Scientist: The site has a phenylalanine in a target loop, with the binder's side chains gathered around its ring. The target is a Peptidase S1 from Paracoccaceae, and the binder is a 64-residue minibinder.

Target sequence: MKTLVAAAALTLCAGAAHACPDFSYSGYGISASGSQLYSASTYQVIAGGSSDLAACGFSGYGFVAVAPDFELYYSQDGAYDLTFRLNTACDSILLINDPNGNWWWDDDSNGNLDASINVGRGVDGTYDIWVGTVGAGTCDASITFETF

Starting binder: QPRVISRRKARRMLAKYQRMTPAQRAFNQAIAERRGRRAFGYEEGANPDLTDDELVDEILRRYA

Predicted structure:
Amino acid sequence: MKTLVAAAALTLCAGAAHACPDFSYSGYGISASGSQLYSASTYQVIAGGSSDLAACGFSGYGFVAVAPDFELYYSQDGAYDLTFRLNTACDSILLINDPNGNWWWDDDSNGNLDASINVGRGVDGTYDIWVGTVGAGTCDASITFETF
Amino acid sequence: QPRVISRRKARRMLAKYQRMTPAQRAFNQAIAERRGRRAFGYEEGANPDLTDDELVDEILRRYA
């Protein structure tokens, strides 16, 4: 097997070899304040996608879509901690780009191989959110946005 | 496939870029970049000579 044959998806590797999460694509938009999310909000989503995070330079692993699944337009209207948690039937991961451009990743802080992220007293702005899987493939999931 | 970015979406992207440190911009740009396309990045977002409207116009052009 030649190195050139290892690029049997040569055109794909050259053109889309690094299909990576990209917040320039739109996700499902949600506007909410800290006080509104005190009464948690839950959304259904298909976890997974074509982007292999390890191939994109992330220290975390998993597969996500290129486009964010959700975009939360958050208004910090009080002294709340902002949390995101998954409930899935599969081994899942959660990836978030916060309003300062910081990346957050988790695979199992919500127990039972489900992810949970607490961004602390979350800043105002757009959180771009990807719900992914540890292995290739997809699964039905829910994500809950809640402040405390 | 071409993506259509609304002006509202572009303003949200700009707000995020403007809050990044130079290192965060470089990291986010490297993740977002595709071969043959230069993503909106550090130089544009930090340029003090451009207005927010001009920066939004650049985002719309870059991702047209």
């Amino acid at each position: 097997m030649k190195t050139l044959v290892a690029a049997a998806a040569l055109t794909l590797c050259a053109g889309a070899a690094h299909a990576c999460p990209d917040f320039s694509y739109s996700g499902y938009g949600i506007s909410a304040s800290g006080s509104q999310l005190y009464s948690a909000s839950t959304y259904q989503v298909i976890a997974g996608g074509s982007s292999d995070l390890a191939a994109c330079g992330f220290s975390g692993y998993g597969f996500v879509a290129v486009a964010p699944d959700f975009e939360l337009y958050y208004s910090q209207d009080g002294a709340y901690d902002l949390t995101f948690r998954l409930n899935t039937a599969c081994d899942s991961i959660l990836l978030i780009n916060d309003p300062n451009g910081n990346w957050w990743w988790d695979d199992d802080s919500n127990g039972n191989l489900d992810a949970s992220i607490n961004v602390g007293r979350g800043v105002d702005g757009t959180y771009d959110i990807w719900v992914g899987t540890v292995g290739a493939g997809t699964c039905d999931a829910s994500i809950t946005f809640e402040t405390f | 496939q071409p993506r259509v970015i609304s002006r509202r979406k572009a303003r949200r992207m700009l707000a995020k870029y403007q809050r990044m440190t130079p290192a965060q911009r470089a990291f986010n740009q490297a993740i977002a970049e595709r071969r043959g396309r230069r993503a909106f990045g550090y130089e544009e977002g930090a340029n003090p000579d451009l207005t927010d409207d001009e920066l939004v116009d650049e985002i719309l052009r870059r991702y047209a």

Colleague: That ring is the target's F23. All the structures and outcomes we discuss are computed predictions, not measurements, and real binding may differ.

Scientist: The first round is R12S. In the binder's first helix, R12 rests against the target's Y73. What happens?

Colleague: The variant is level by the score, so the start remains the working design. Serine touches the target's T126 instead, while binder R8 takes over at Y73, which may compensate.

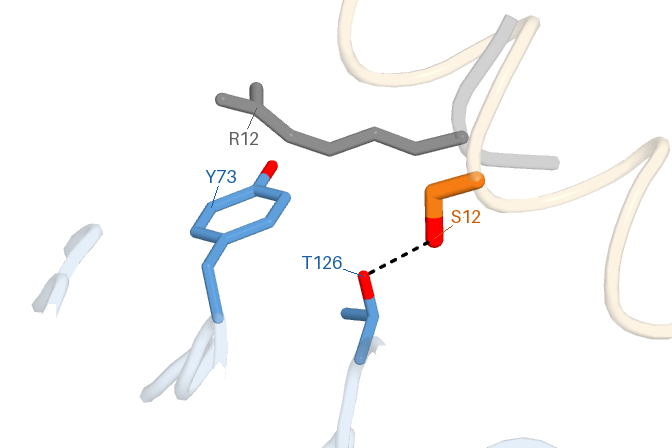
R12S near target Y73 and T126, with the old side chain gray, the new one orange and target residues blue. In every panel, a dashed line is a polar contact in that particular model; only those that persist from model to model count as bonds in the text.

Scientist: What about K16N? Binder K16, on the same helix, lies against target F23, P99, G101 and T126. It hydrogen-bonds to N97 and the backbones of N97, D98 and T126, and forms a salt bridge with D128.

Colleague: That is far inferior by the score, with no reliable placement of the binder. Asparagine is short and neutral, so it probably cannot reach those oxygens or balance the charge of D128.

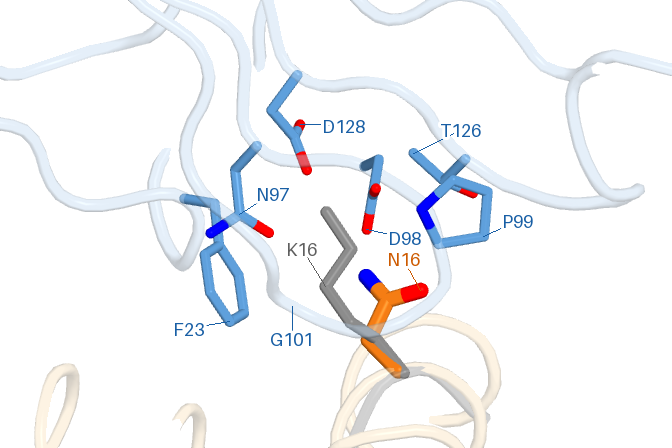
K16N laid onto the earlier pose, among target F23, N97, D98, T126 and D128.

Scientist: And K9M? Also in the first helix, K9 touches target S24, hydrogen-bonds to the backbones of F23 and Y25, and pairs with E71.

Colleague: By the score it is much inferior, and the binder's position becomes uncertain. Methionine has similar length but no charged, hydrogen-donating tip, which suggests that the tip is what this spot needs.

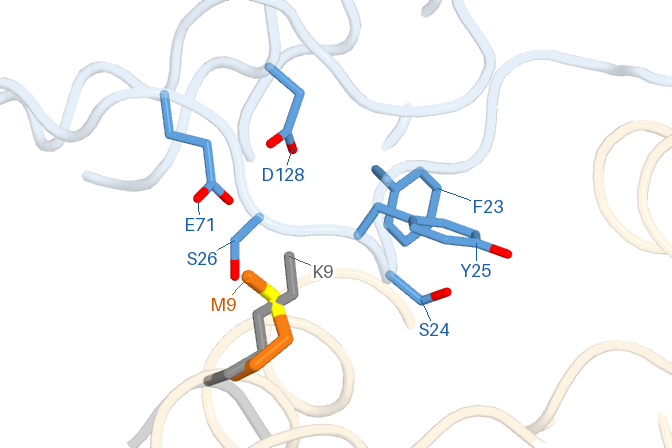
K9M with target F23, S24, Y25 and E71.

Scientist: Next is K16F/Y63V, changing the lysine beside target D128 and the third-helix tyrosine that leans on target S24.

Colleague: The pair is inferior by a wide margin, and no dependable complex emerges. I suspect the loss of lysine's polar network, but this round cannot separate the mutations.

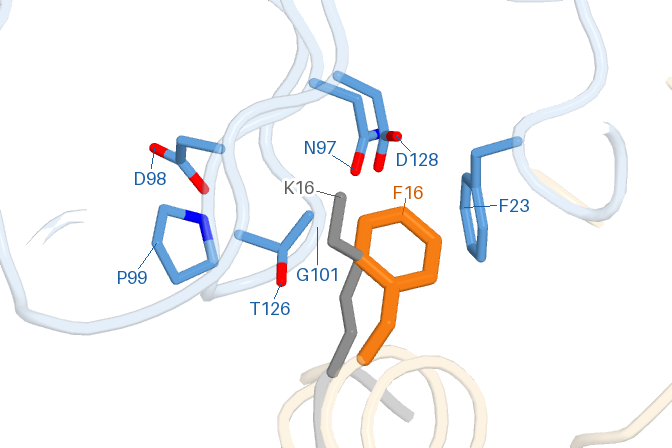
K16F laid onto the earlier pose, near target F23, N97 and D128.

Scientist: How does Y17F/F27Q fare? Binder Y17, in the first helix, sits against target F23, and binder F27, in the second, against W103.

Colleague: It is superior by the score and becomes the working design. Both new residues keep those partners. Binder Q24 adds packing against target N102, while binder M13 leaves F23. Perhaps the hydroxyl is unnecessary and glutamine suits the edge of W103, but neither mutation can claim the gain alone.

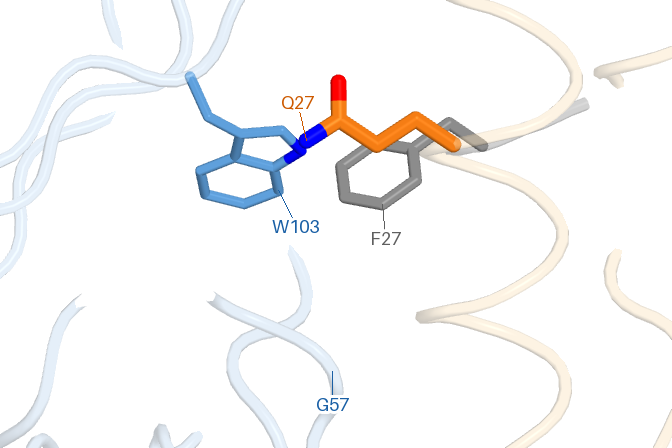
F27Q beside target G57 and W103.

Scientist: Then Y63F, which takes the hydroxyl off the binder ring touching target S24?

Colleague: The score rates it inferior. Phenylalanine still meets S24, but the pose shifts. Binder R19 gains a hydrogen bond to target N100, and binder R37 a salt bridge to D22, so the contacts don't explain the drop.

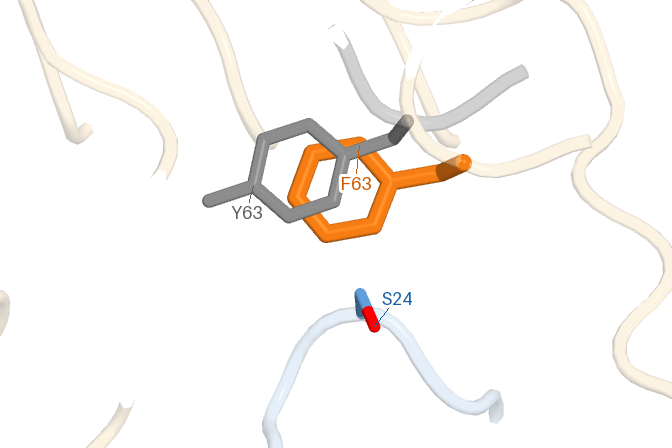
Y63F next to target S24.

Scientist: Now R19W/R34K. In the first helix, R19 lies along target P99 and N100 and hydrogen-bonds to the D124 backbone. In the second, R34 touches target C56 and bonds to the A55 backbone.

Colleague: This one is far inferior by the score, without a trustworthy pose. Tryptophan is bulky and rigid, and lysine has less reach and fewer hydrogen-bond donors than arginine. Either change, or both, could be responsible.

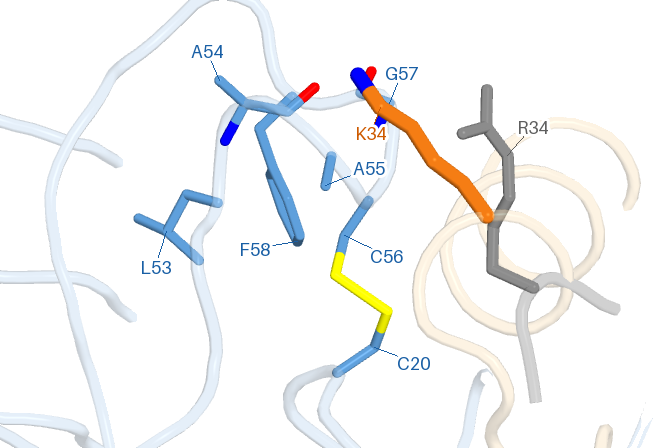
R34K laid onto the earlier pose, near target A55, C56 and F58.

Scientist: What does R35K do? This second-helix arginine rests on target D22 and forms a salt bridge with it.

Colleague: It comes out inferior by the score. Lysine keeps the bridge and adds contact with target C20, and binder R37 also pairs with D22. Nothing there accounts for the decline.

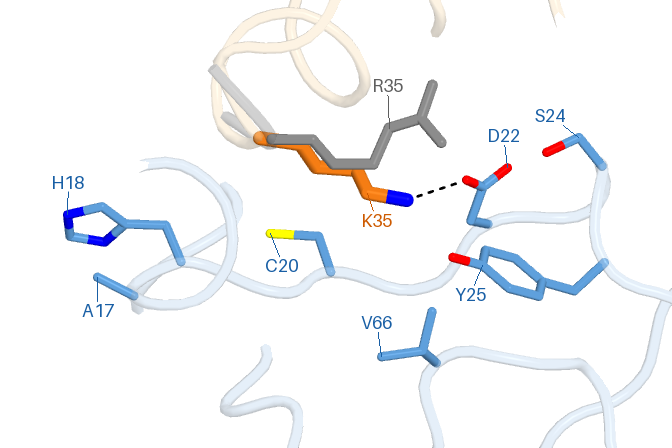
R35K with target C20 and D22.

Scientist: And Q24N? Binder Q24, in the second helix, touches and hydrogen-bonds to target N102.

Colleague: By the score that is superior, and it carries forward. Asparagine keeps the N102 bond, adds one to the target's N100 backbone and settles against G101. Binder R19 also bonds to N100. The shorter amide seems to fit this loop more snugly.

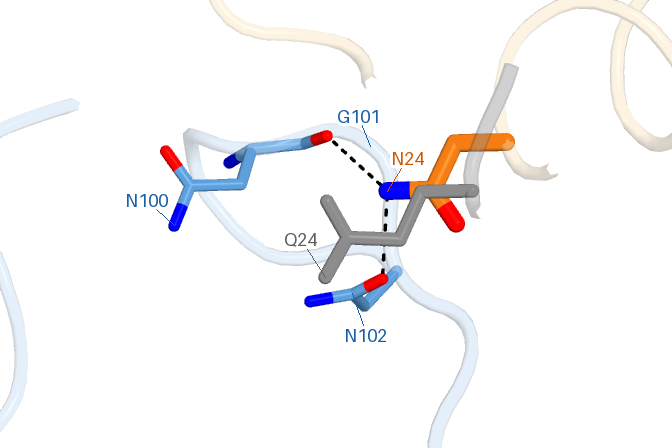
Q24N beside target N100, G101 and N102.

Scientist: What of D57E, in the binder's third helix, where the aspartate has no lasting contact with the target?

Colleague: The score is essentially unchanged, so the working design stays. Glutamate finds no partner either, and binder R19's bond to target N100 disappears at no evident cost.

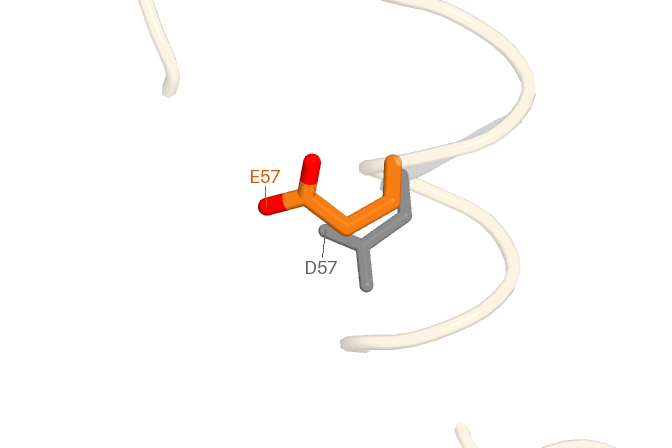
D57E, with no target residue close enough to draw.

Scientist: Take R3N/N47T, both in binder loops. R3 pairs with target D22, hydrogen-bonds to S24 and lies against S24 and Y25. N47 only grazes target K2, T3 and L4.

Colleague: It ties by the score and isn't kept. Asparagine bonds to the side chain and backbone of S24 and still touches Y25, while threonine skims T3. The lost salt bridge appears dispensable, or the new backbone bond offsets it.

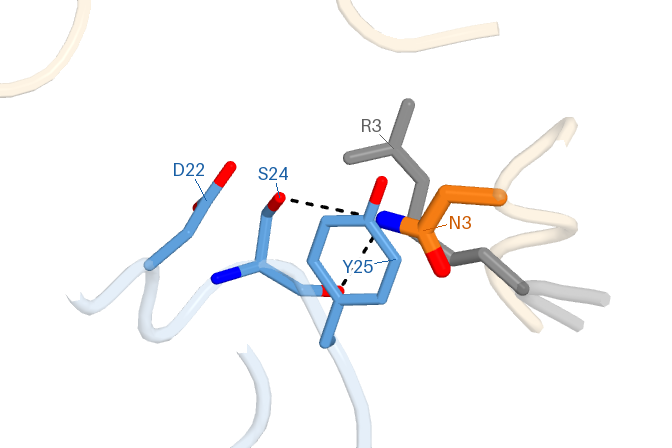
R3N near target D22, S24 and Y25.

Scientist: And I5V, where a binder loop just brushes target S24?

Colleague: The two designs are comparable by the score, so we keep isoleucine. Valine brushes S24 too, and one carbon probably matters little in so faint a contact.

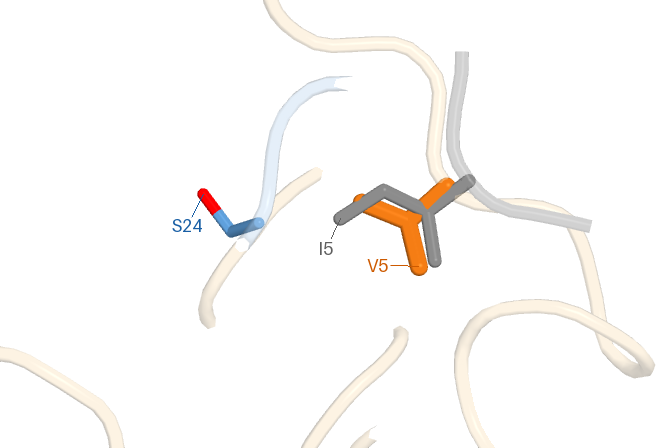
I5V beside target S24.

Scientist: How about E43D? That binder loop glutamate scarcely reaches target A7.

Colleague: It makes no real difference to the score and is set aside. Aspartate has no persistent contact, suggesting that the touch on A7 contributes little.

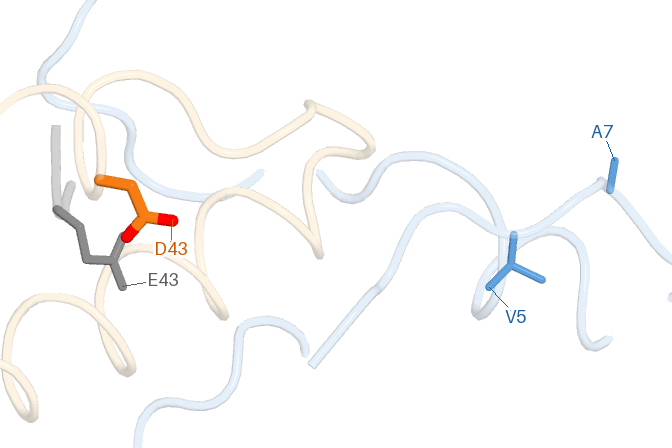
E43D near target V5 and A7.

Scientist: Then R12P/E43A, replacing the helical arginine on target Y73 and that same glutamate near A7?

Colleague: The result is greatly inferior by the score. Proline only skims target Y73 and T126, and alanine has no steady partner. Binder K9 gains a bridge to target D128, but binder K16 loses its bond to the T126 backbone, and binder N28 its bond to N97. Since S12 and D43 were tolerated, proline distorting the helix is the likelier cause, though it isn't isolated.

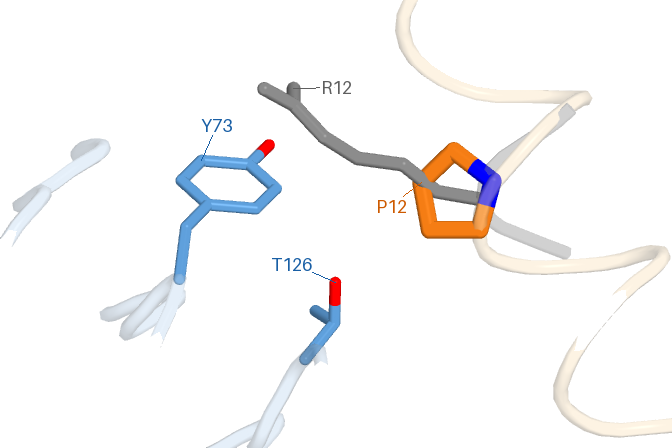
R12P with target Y73 and T126.

Scientist: What happens with R35A? In the working design, R35 touches target C20 and D22, hydrogen-bonds to the P21 backbone and forms a salt bridge with D22.

Colleague: Alanine is superior by the score and joins the working design. It keeps only the C20 contact, while binder R37 pairs with D22. That pairing also appeared with lysine, which was inferior, so it cannot be the whole explanation. A small side chain may simply fit here better than either long, charged one.

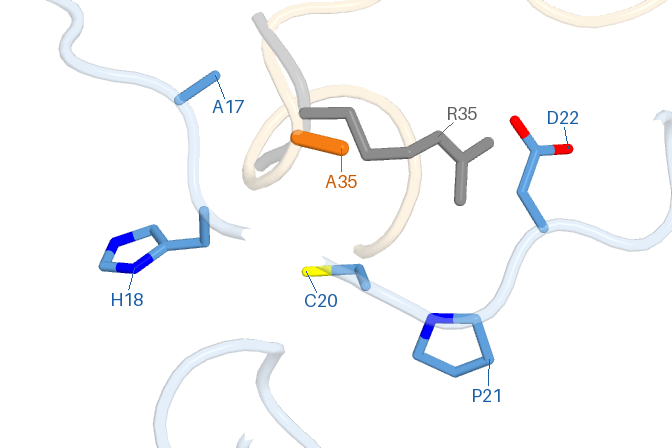
R35A beside target C20, P21 and D22.

Scientist: And K16F by itself? The lysine still lies against target F23, P99 and G101, bonds to N97, D98 and T126, and pairs with D128.

Colleague: It is far inferior by the score, and the binder has no convincing placement. So this mutation is damaging even without Y63V. As with asparagine, the likely problem is that nothing delivers a positive charge to that cluster of oxygens.

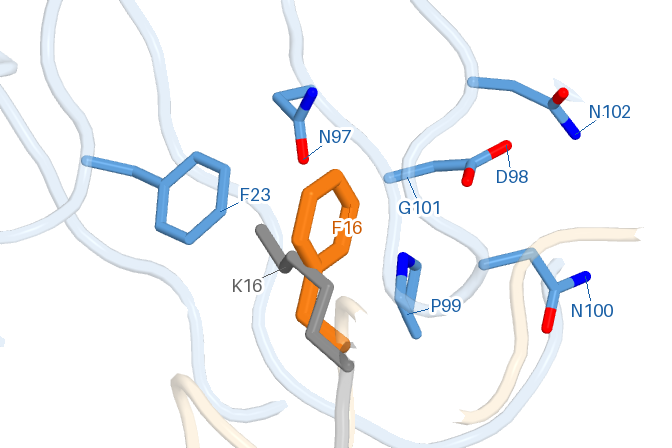
K16F laid onto the earlier pose, among target F23, N97, D98, P99 and G101.

Scientist: What about Y42A, at a binder loop tyrosine with no consistent target contact?

Colleague: The score holds about steady, and the tyrosine stays. Alanine makes no contact either. Binder M13 regains target F23 and binder N28 loses its bond to N97, with no apparent net effect.

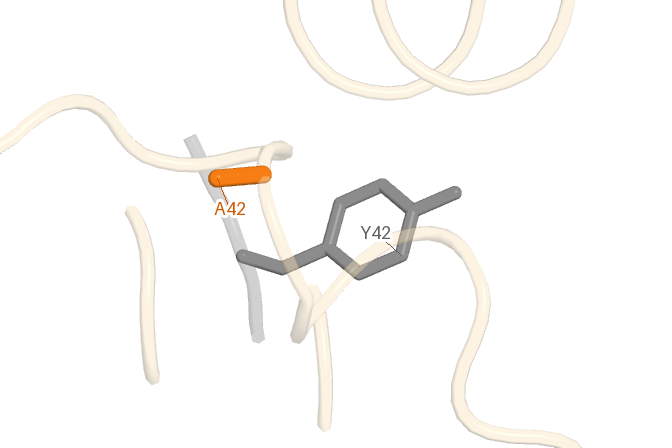
Y42A with the old binder laid onto the new pose and no target residue close enough to draw.

Scientist: Which design is best overall?

Colleague: The one carrying Y17F/Q24N/F27Q/R35A. It is far superior to the start by the score, and its interface is predicted with confidence.

Final binder: QPRVISRRKARRMLAKFQRMTPANRAQNQAIAERAGRRAFGYEEGANPDLTDDELVDEILRRYA

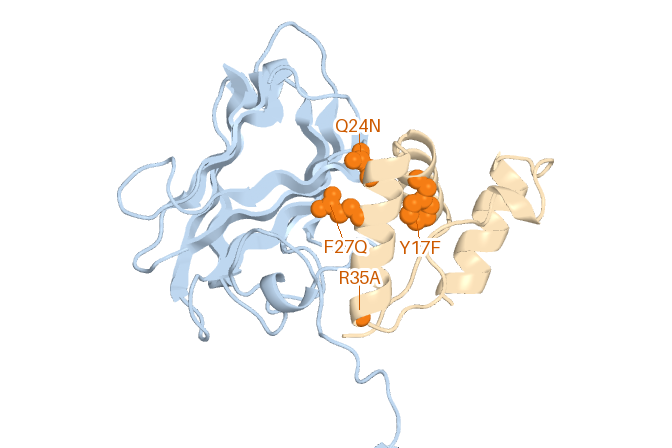
The whole final complex, with the target pale blue, the binder pale orange and side chains that differ from the start as orange spheres.

Scientist: So what does this target want from a binder?

Colleague: The predictions favor lysines at binder positions 9 and 16, long enough to bring a positive charge to target E71 and D128 and to nearby backbone oxygens. Every neutral replacement tried there leaves the pose uncertain.

Around them, binder F17, M20 and F40 give target F23 nonpolar company, while Q27 and I31 cover W103, though M20, I31 and F40 are untested. The target's N100 to N102 loop favors a short amide at binder position 24. Position 35 does better with alanine than with arginine or lysine, with binder R37 supplying a charge for target D22. Position 63 prefers tyrosine to phenylalanine.

Binder positions 3, 5, 42, 43, 47 and 57 tolerate at least one substitution, and 12 accepts serine. The predictions argue for keeping R19 and R34 and avoiding proline in the first helix, although that evidence comes from paired mutations. Most clearly, they argue against trading either anchoring lysine for a neutral side chain.